The target is a HEAT repeat domain-containing protein from Pseudomonas aeruginosa.

Target sequence: MTCENATLPEILELSPRLEDADPGVRRLALIELADLELPEALPLLVAALRGDPDPGVRGEAARLLEAWEEDAVVDALSTLSFSYPRRA

Starting nanobody binder, numbered sequentially along the chain: EVQLLESGGGEVQPGGSLRLSCAASGFTFSTLLMSWYRQAPGKQREWVSTIFSTGVIFYAESVKGRFTISRDNAKNTLYLQMSSLRAEDTAVYYCATSSIPGSSSSGPYKEYWGQGTLVTVKP

Modelled complex:
């Protein structure tokens, strides 16, 4: 009955790779995440753009975010601002 | 060695609140996502919430708006603030992580779980 739950397990299955020590693994995981086309995934893409230590991963996040409507990306940025995660 | 130790469980009346803690050691806590799961008697283990190292948070629909996950990386501690508790929240609650590559186990990722802490919501 919940609208989001059909696709949330797919985000959770990608989660270990999104935090892998290898930036190549993280970059590919972001591509797979974006292919889900789920608004729930946007905060993860924005977090990678703002805070991933690897410029290749940040560049990929930026490219992937260009496919989204500007309003959806702005909303995801506002969510991260309220959470205030430390940039690592 | 990786250790996860939950605490804070207990008995509470419906509508009440509890705060669970999970003390972590043996790995670099700040770089890994952490999750809460729960298991009620006779039921399958159920995912509750995940917080990523970046601070991105997800909740199961059944707890959204009532539970708040958080982490304190300086103390290597994961928290779950539970409010508006209901009888169906009665379960053993576990903290977990599954993203410790390079440990001695086979396979690229291994799941680590705590021992659990019991939460009972009584009428």
């Amino acid at each position: 009955m919940t609208c989001e739950n059909a696709t949330l397990p797919e985000i959770l299955e990608l989660s270990p790779r999104l935090e892998d020590a290898d930036p190549g693994v993280r970059r590919l995981a972001l591509i797979e995440l974006a292919d889900l086309e789920l608004p729930e995934a946007l905060p993860l893409l924005v977090a990678a753009l703002r805070g991933d230590p690897d410029p290749g991963v940040r560049g990929e996040a930026a490219r992937l975010l260009e496919a989204w409507e500007e309003d959806a990306v702005v909303d995801a940025l506002s969510t991260l601002s309220f959470s205030y995660p430390r940039r690592a | 060695e990786v250790q996860l130790l939950e605490s804070g469980g207990g008995e509470v009346q419906p509508g009440g609140s509890l705060r669970l803690s999970c003390a972590a050691s043996g790995f670099t806590f700040s770089t890994l996502l952490m999750s809460w799961y729960r298991q009620a008697p006779g039921k399958q283990r159920e995912w509750v919430s995940t917080i990523f190292s970046t601070g991105v948070i997800f909740y199961a629909e059944s707890v959204k708006g009532r539970f708040t996950i958080s982490r304190d990386n300086a103390k290597n501690t994961l928290y779950l603030q539970m409010s508006s508790l209901r009888a169906e929240d009665t379960a053993v609650y576990y903290c977990a992580t599954s993203s410790i590559p390079g440990s001695s186990s086979s396979g690229p990722y291994k799941e680590y779980w705590g021992q659990g802490t019991l939460v009972t919501v009584k009428p």

Every structure and binding outcome here is computed, not measured.

The first design carries T54D in CDR2, and predicted binding is reduced. Binder T54 rests against target A47, whereas with aspartate the complex cannot be modelled with confidence. A plausible reason is that a carboxylate gives up water near this small nonpolar side chain and gains no partner. The starting design remains the running best.

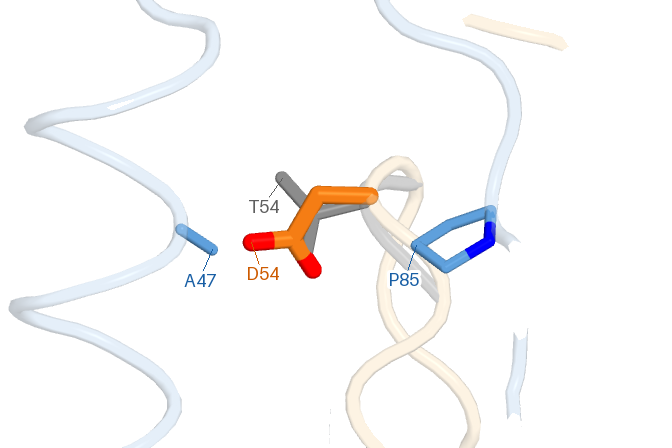
T54D overlaid on the earlier pose near target A47 and P85, with the old side chain gray, the new one orange and target residues blue. These views use one predicted model apiece and draw its polar contacts as dashes; some don't hold up in repeat predictions, and the text doesn't count them.

I100R in CDR3 gives a predicted gain. The isoleucine has no consistent partner, while the arginine forms a salt bridge with target D20. Packing against target P16 also passes from binder S99 to S98. The new charge pair probably accounts for the gain, and this design becomes the running best.

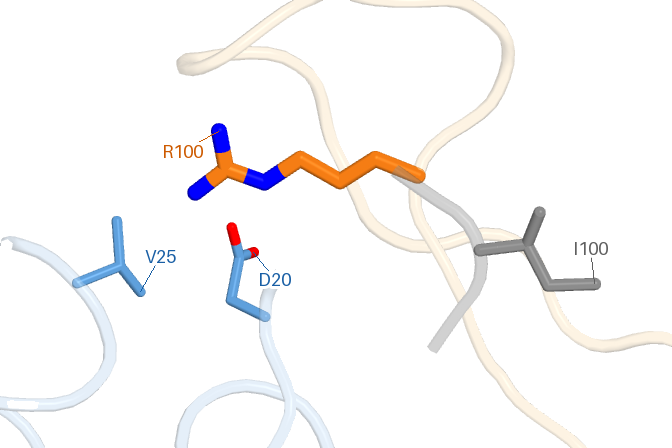
I100R with target D20 and V25, the old binder superimposed on the new pose.

F58S+S105Y is predicted to be strongly deleterious. Binder F58 covers a hydrophobic patch formed by target L8, I11 and L44, while binder S105 only grazes target D22. The double mutant has no reliable placement. Losing the aromatic ring is the likelier cause, since serine is too small and polar to cover the patch, but the mutations are not tested separately.

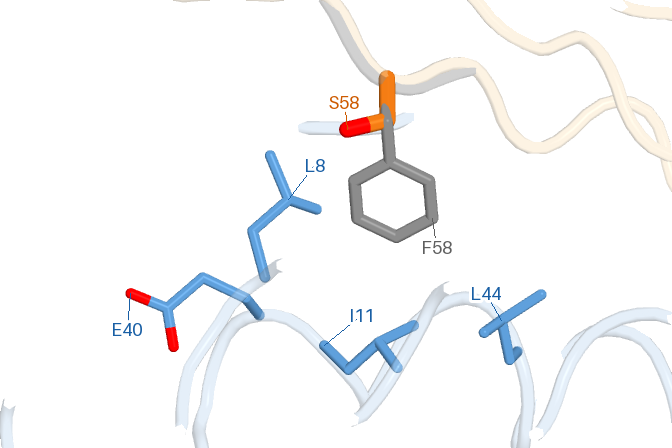
F58S overlaid on the earlier pose, with target L8, I11, E40 and L44.

For S53R, the predicted effect is negative. Binder S53 hydrogen-bonds to target E19 through both backbone and side chain. Arginine keeps the backbone bond and lies against E19, but the side-chain bond disappears, its positive charge comes near target R26, and the binder shifts. The lost bond and charge repulsion may both contribute.

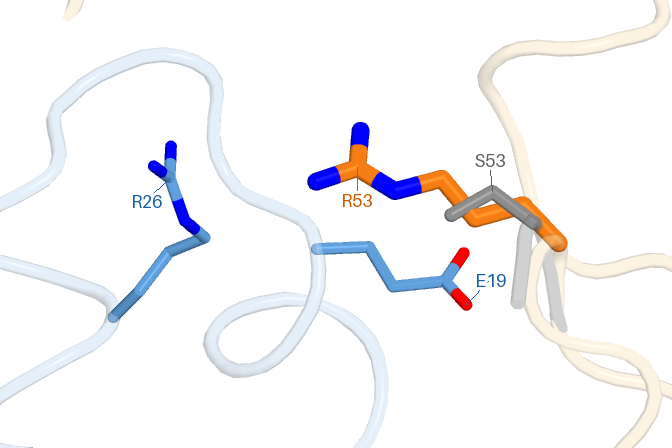
S53R with target E19 and R26.

Y109F in CDR3 brings a large predicted loss. Binder Y109 lies against target P16 and R17 and hydrogen-bonds to target D20. With phenylalanine, the binding mode becomes uncertain. Because only the hydroxyl is removed, its bond to D20 appears important for anchoring the loop.

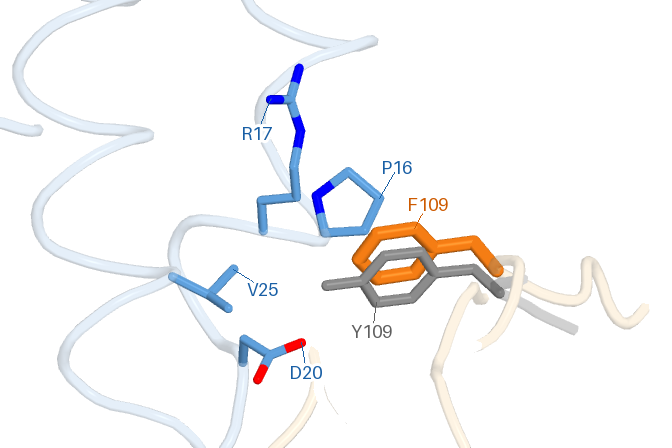
Y109F with target P16, R17, D20 and V25.

With L33R+S53H, predicted binding is sharply reduced. In the running best, binder L33 contacts target S15 and makes a backbone hydrogen bond to target E19, the glutamate that binder S53 also holds. No dependable complex emerges for the mutant. The larger side chains may crowd E19, although the share of each is unknown.

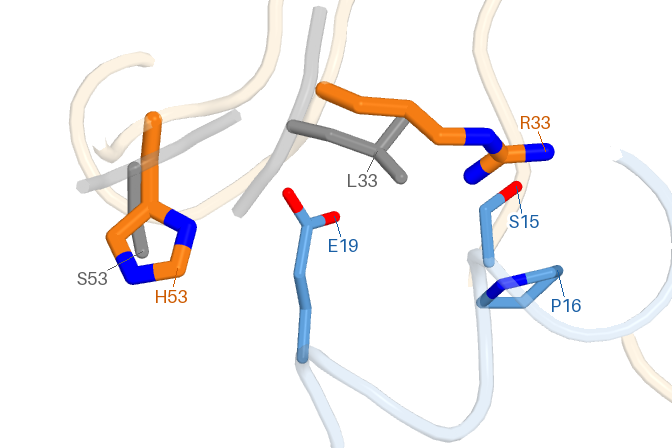
L33R+S53H with target S15, P16 and E19.

Y59F+R100H is predicted to be neutral. Binder position 59 skims target L8 with either ring. Histidine at 100 replaces the salt bridge to target D20 with a hydrogen bond, and binder I57 gains packing against target S83. A hydrogen bond to D20 may therefore suffice in this setting. The running best keeps Y59 and R100.

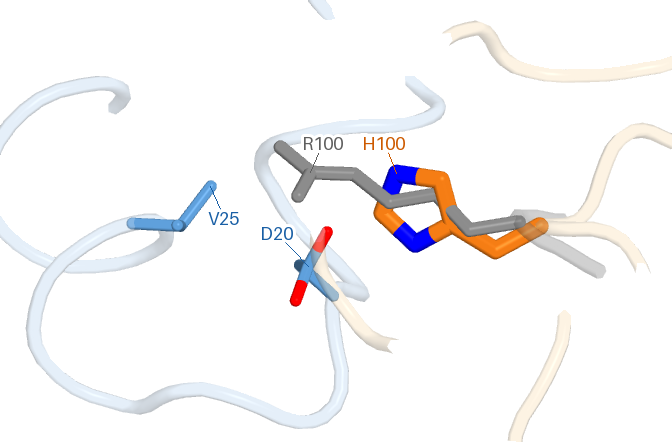
R100H with target D20 and V25.

The predicted effect of I57T+R100W is strongly negative. Binder I57 has only marginal contact with target S83, while R100 supplies the salt bridge to target D20. The mutant cannot be placed reliably. A bulky, rigid indole may fit poorly beside D20, though a cost from I57T cannot be excluded.

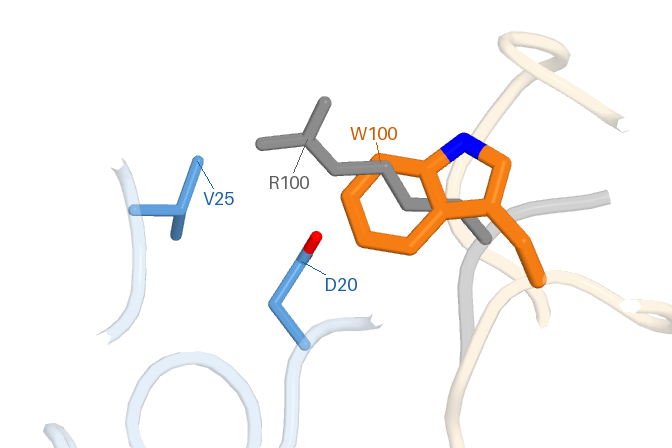
R100W overlaid on the earlier pose, with target D20 and V25.

T31Y+V56W produces a large predicted loss. Binder T31 only brushes target E19, but binder V56 sits against target P43 and L44. After mutation there is no well-defined binding mode. Tryptophan may be too large for the space valine occupies, although this design does not isolate it.

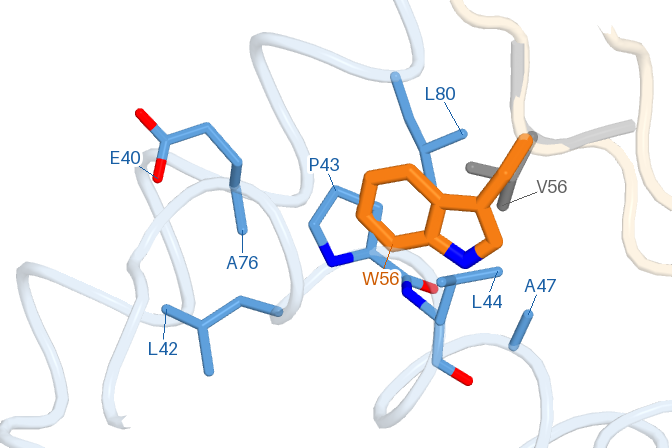
V56W overlaid on the earlier pose, with target residues including P43, L44, A47 and L80.

S98G+Y109W greatly reduces predicted binding. Both original binder residues lean on target P16, and Y109 also engages target R17 and D20. The mutant's position on the target is uncertain. Tryptophan lacks the tyrosine hydroxyl, consistent with the Y109F result, and glycine may additionally loosen CDR3.

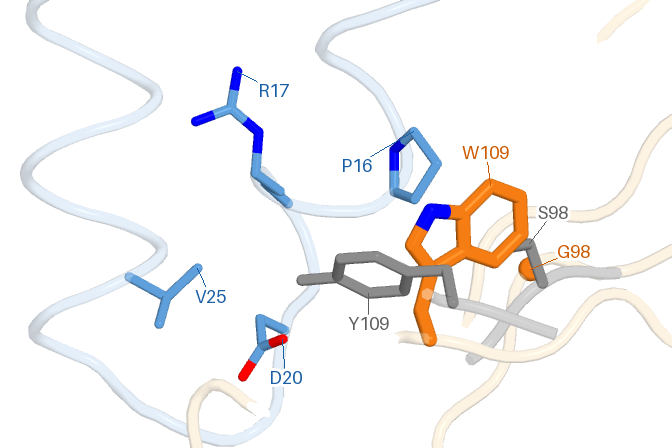
S98G+Y109W with target P16, R17, D20 and V25.

L33P+R100S is predicted to be beneficial. Proline in CDR1 keeps the contact with target S15 and, having no amide hydrogen to donate, trades the backbone bond to target E19 for packing against it. Serine at 100 loses the salt bridge to target D20 and finds no steady partner. Proline is thus the more plausible source of the gain, perhaps by stiffening the loop, but it is not tested alone. Both mutations enter the running best.

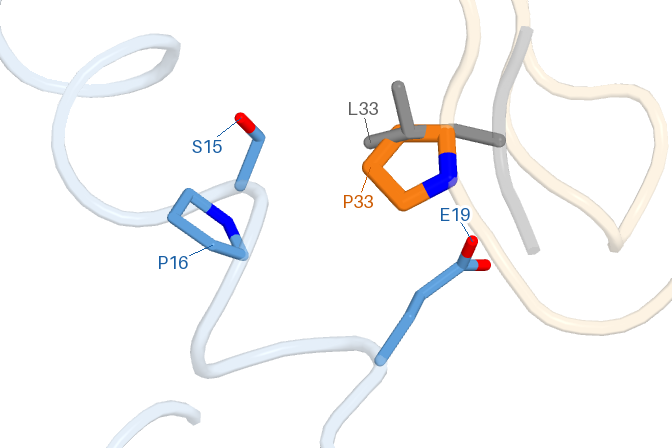
L33P with target S15, P16 and E19.

With S99F+S100R, predicted binding is improved. Arginine restores the salt bridge to target D20, while binder position 99 has no persistent target contact as either serine or phenylalanine. The earlier I100R result points to the salt bridge, though F99 could act indirectly on loop shape. The running best now carries P33, F99 and R100.

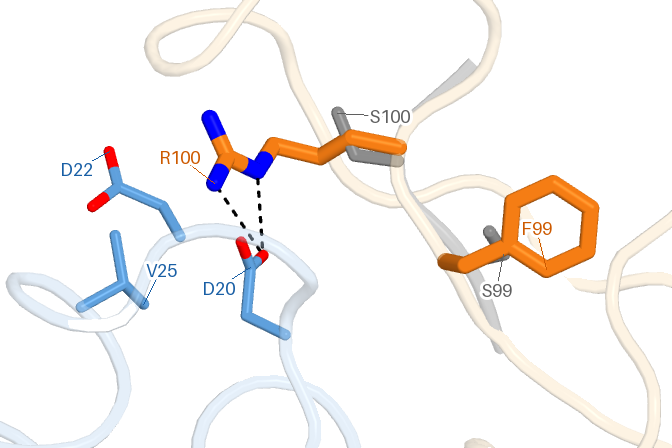
S99F+S100R with target D20, D22 and V25.

F52I in CDR2 has a strongly negative predicted effect. Binder F52 spreads across target S15, L18, E19 and L44. Isoleucine retains E19 and L44 but loses S15 and L18. Hydrophobicity alone seems insufficient here: the branched side chain lacks the reach and flat face of the ring.

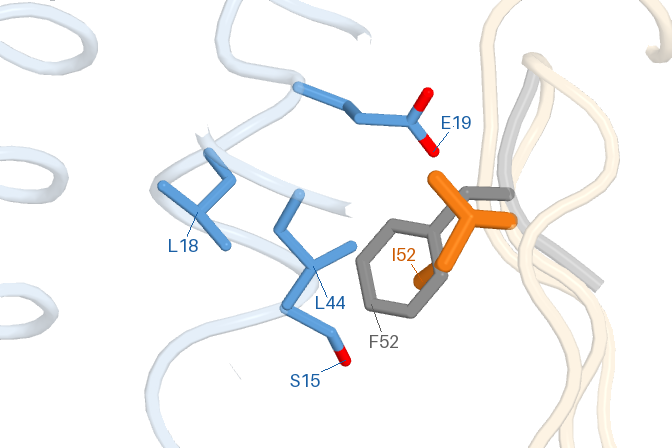
F52I with target S15, L18, E19 and L44.

L32Y+Y59E leaves predicted binding essentially unchanged. Before and after, binder position 32 only grazes target E19, and position 59 only grazes target L8. Such peripheral sites apparently have room for a new ring or charge. Neither mutation is carried forward.

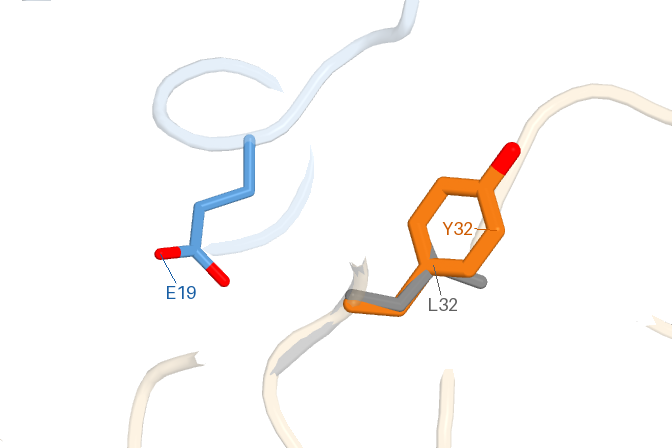
L32Y with target E19.

S53R+R100Y is predicted to be highly deleterious. It removes both the serine that hydrogen-bonds to target E19 and the arginine that pairs with target D20, and no trustworthy arrangement results. S53R alone is unfavorable in an earlier design, and disturbing the partners of both acidic residues may compound the cost.

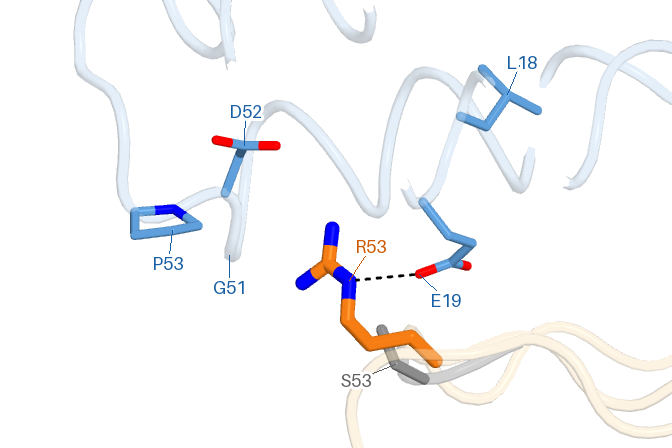
S53R with target L18, E19, G51, D52 and P53.

For G55H+V56L, the predicted loss is large. Binder G55 has no stable target contact, while V56 meets target P43 and L44. The mutant does not settle convincingly on the target. Glycine may permit a CDR2 turn that histidine strains, or leucine may overfill the valine site, as suspected for tryptophan. This design cannot distinguish the two.

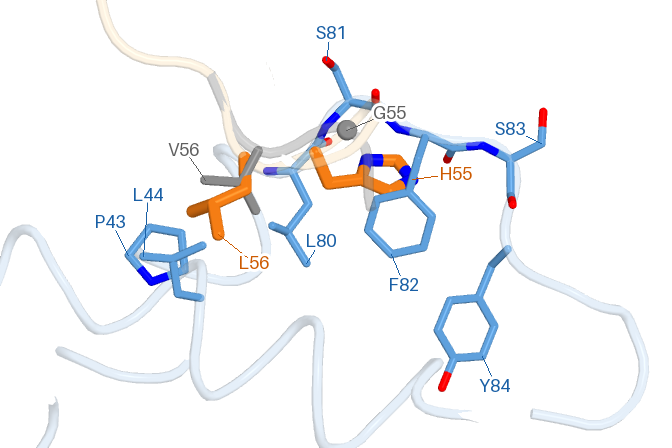
G55H+V56L overlaid on the earlier pose, with target residues including P43, L44, L80 and S83.

T31R is predicted to be neutral. Like threonine, arginine stays at the fringe of target E19 and forms no salt bridge. Placing an opposite charge in the general vicinity does not appear to be enough, and the running best keeps T31.

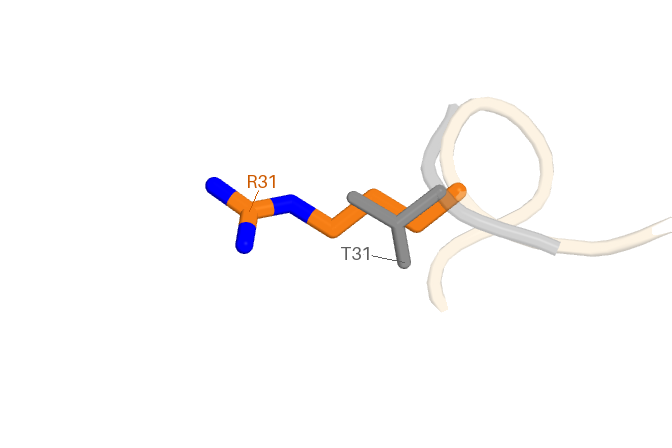
T31R, with no target residue close enough to be drawn.

P33L+F52Y reduces predicted binding. Leucine keeps the contact with target S15 and regains the backbone bond to target E19, but loses proline's packing there. Tyrosine adds a hydrogen bond to S15 and still meets target E19 and L44, yet no longer contacts target L18. The added bonds seem not to repay the lost packing, and either mutation could be responsible.

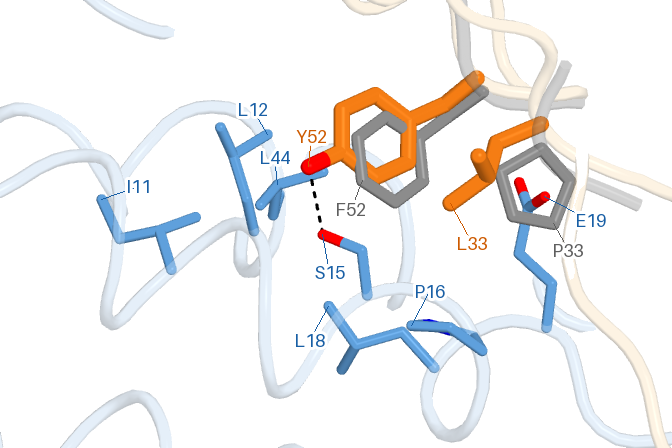
P33L+F52Y with target residues including S15, L18, E19 and L44.

With L32Y+Y59M, predicted binding is about the same. Tyrosine at binder position 32 again just skims target E19, and methionine at 59 gives up a faint contact with target L8. That contact probably contributes little, and the running best stands.

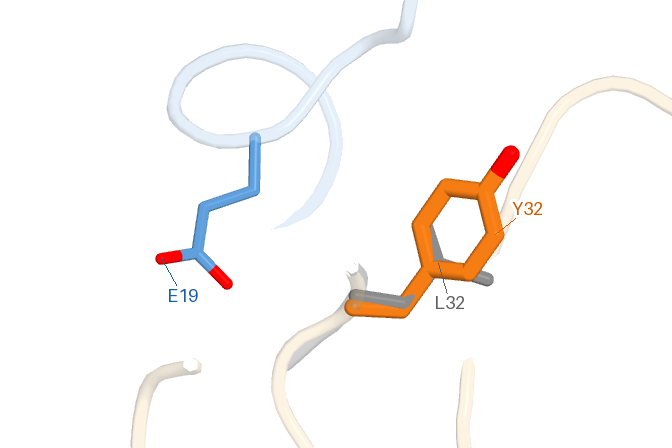
L32Y with target E19.

The best design overall is L33P+S99F+I100R relative to the start, with a large predicted gain and a confidently modelled interface.

Final sequence: EVQLLESGGGEVQPGGSLRLSCAASGFTFSTLPMSWYRQAPGKQREWVSTIFSTGVIFYAESVKGRFTISRDNAKNTLYLQMSSLRAEDTAVYYCATSFRPGSSSSGPYKEYWGQGTLVTVKP

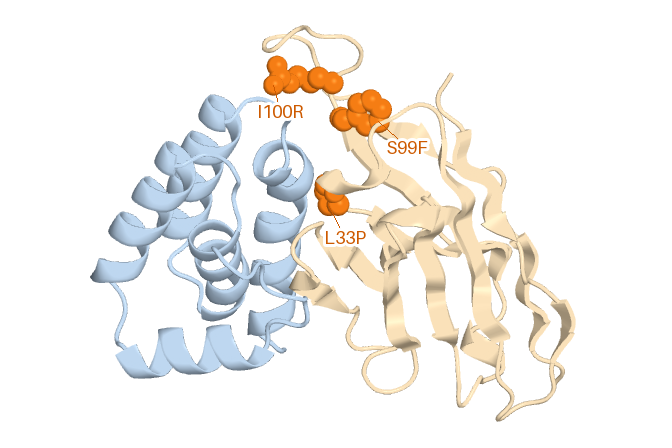
The final complex, with the target pale blue, the binder pale orange and the side chains that differ from the start as orange spheres.

The predictions favor a binder that covers this target's nonpolar helical surface with closely fitting side chains. Framework W47 lies on target L8 and L12, binder F58 on target L8, I11 and L44, and binder F52 across target S15, L18, E19 and L44. Beside these aromatics, compact uncharged residues are preferred: binder T54 against target A47, and V56 against target P43 and L44.

The target's acidic E19 and D20 call for precisely placed partners. Around E19, the predictions favor a small hydrogen-bonding serine at binder position 53 and, on evidence from paired mutations only, proline at 33. For D20 they favor arginine at binder position 100, with histidine a possible substitute, and the hydroxyl of binder Y109, whose ring joins binder S98 against target P16.

Binder positions 31, 32 and 59 tolerate the substitutions tried without predicted benefit. The predictions argue against removing the ring at 52 or the hydroxyl at 109, and against arginine at 53 or aspartate at 54. Less directly, paired mutations warn against a small polar residue at 58, added bulk at 55 and 56, and tryptophan or tyrosine at 100.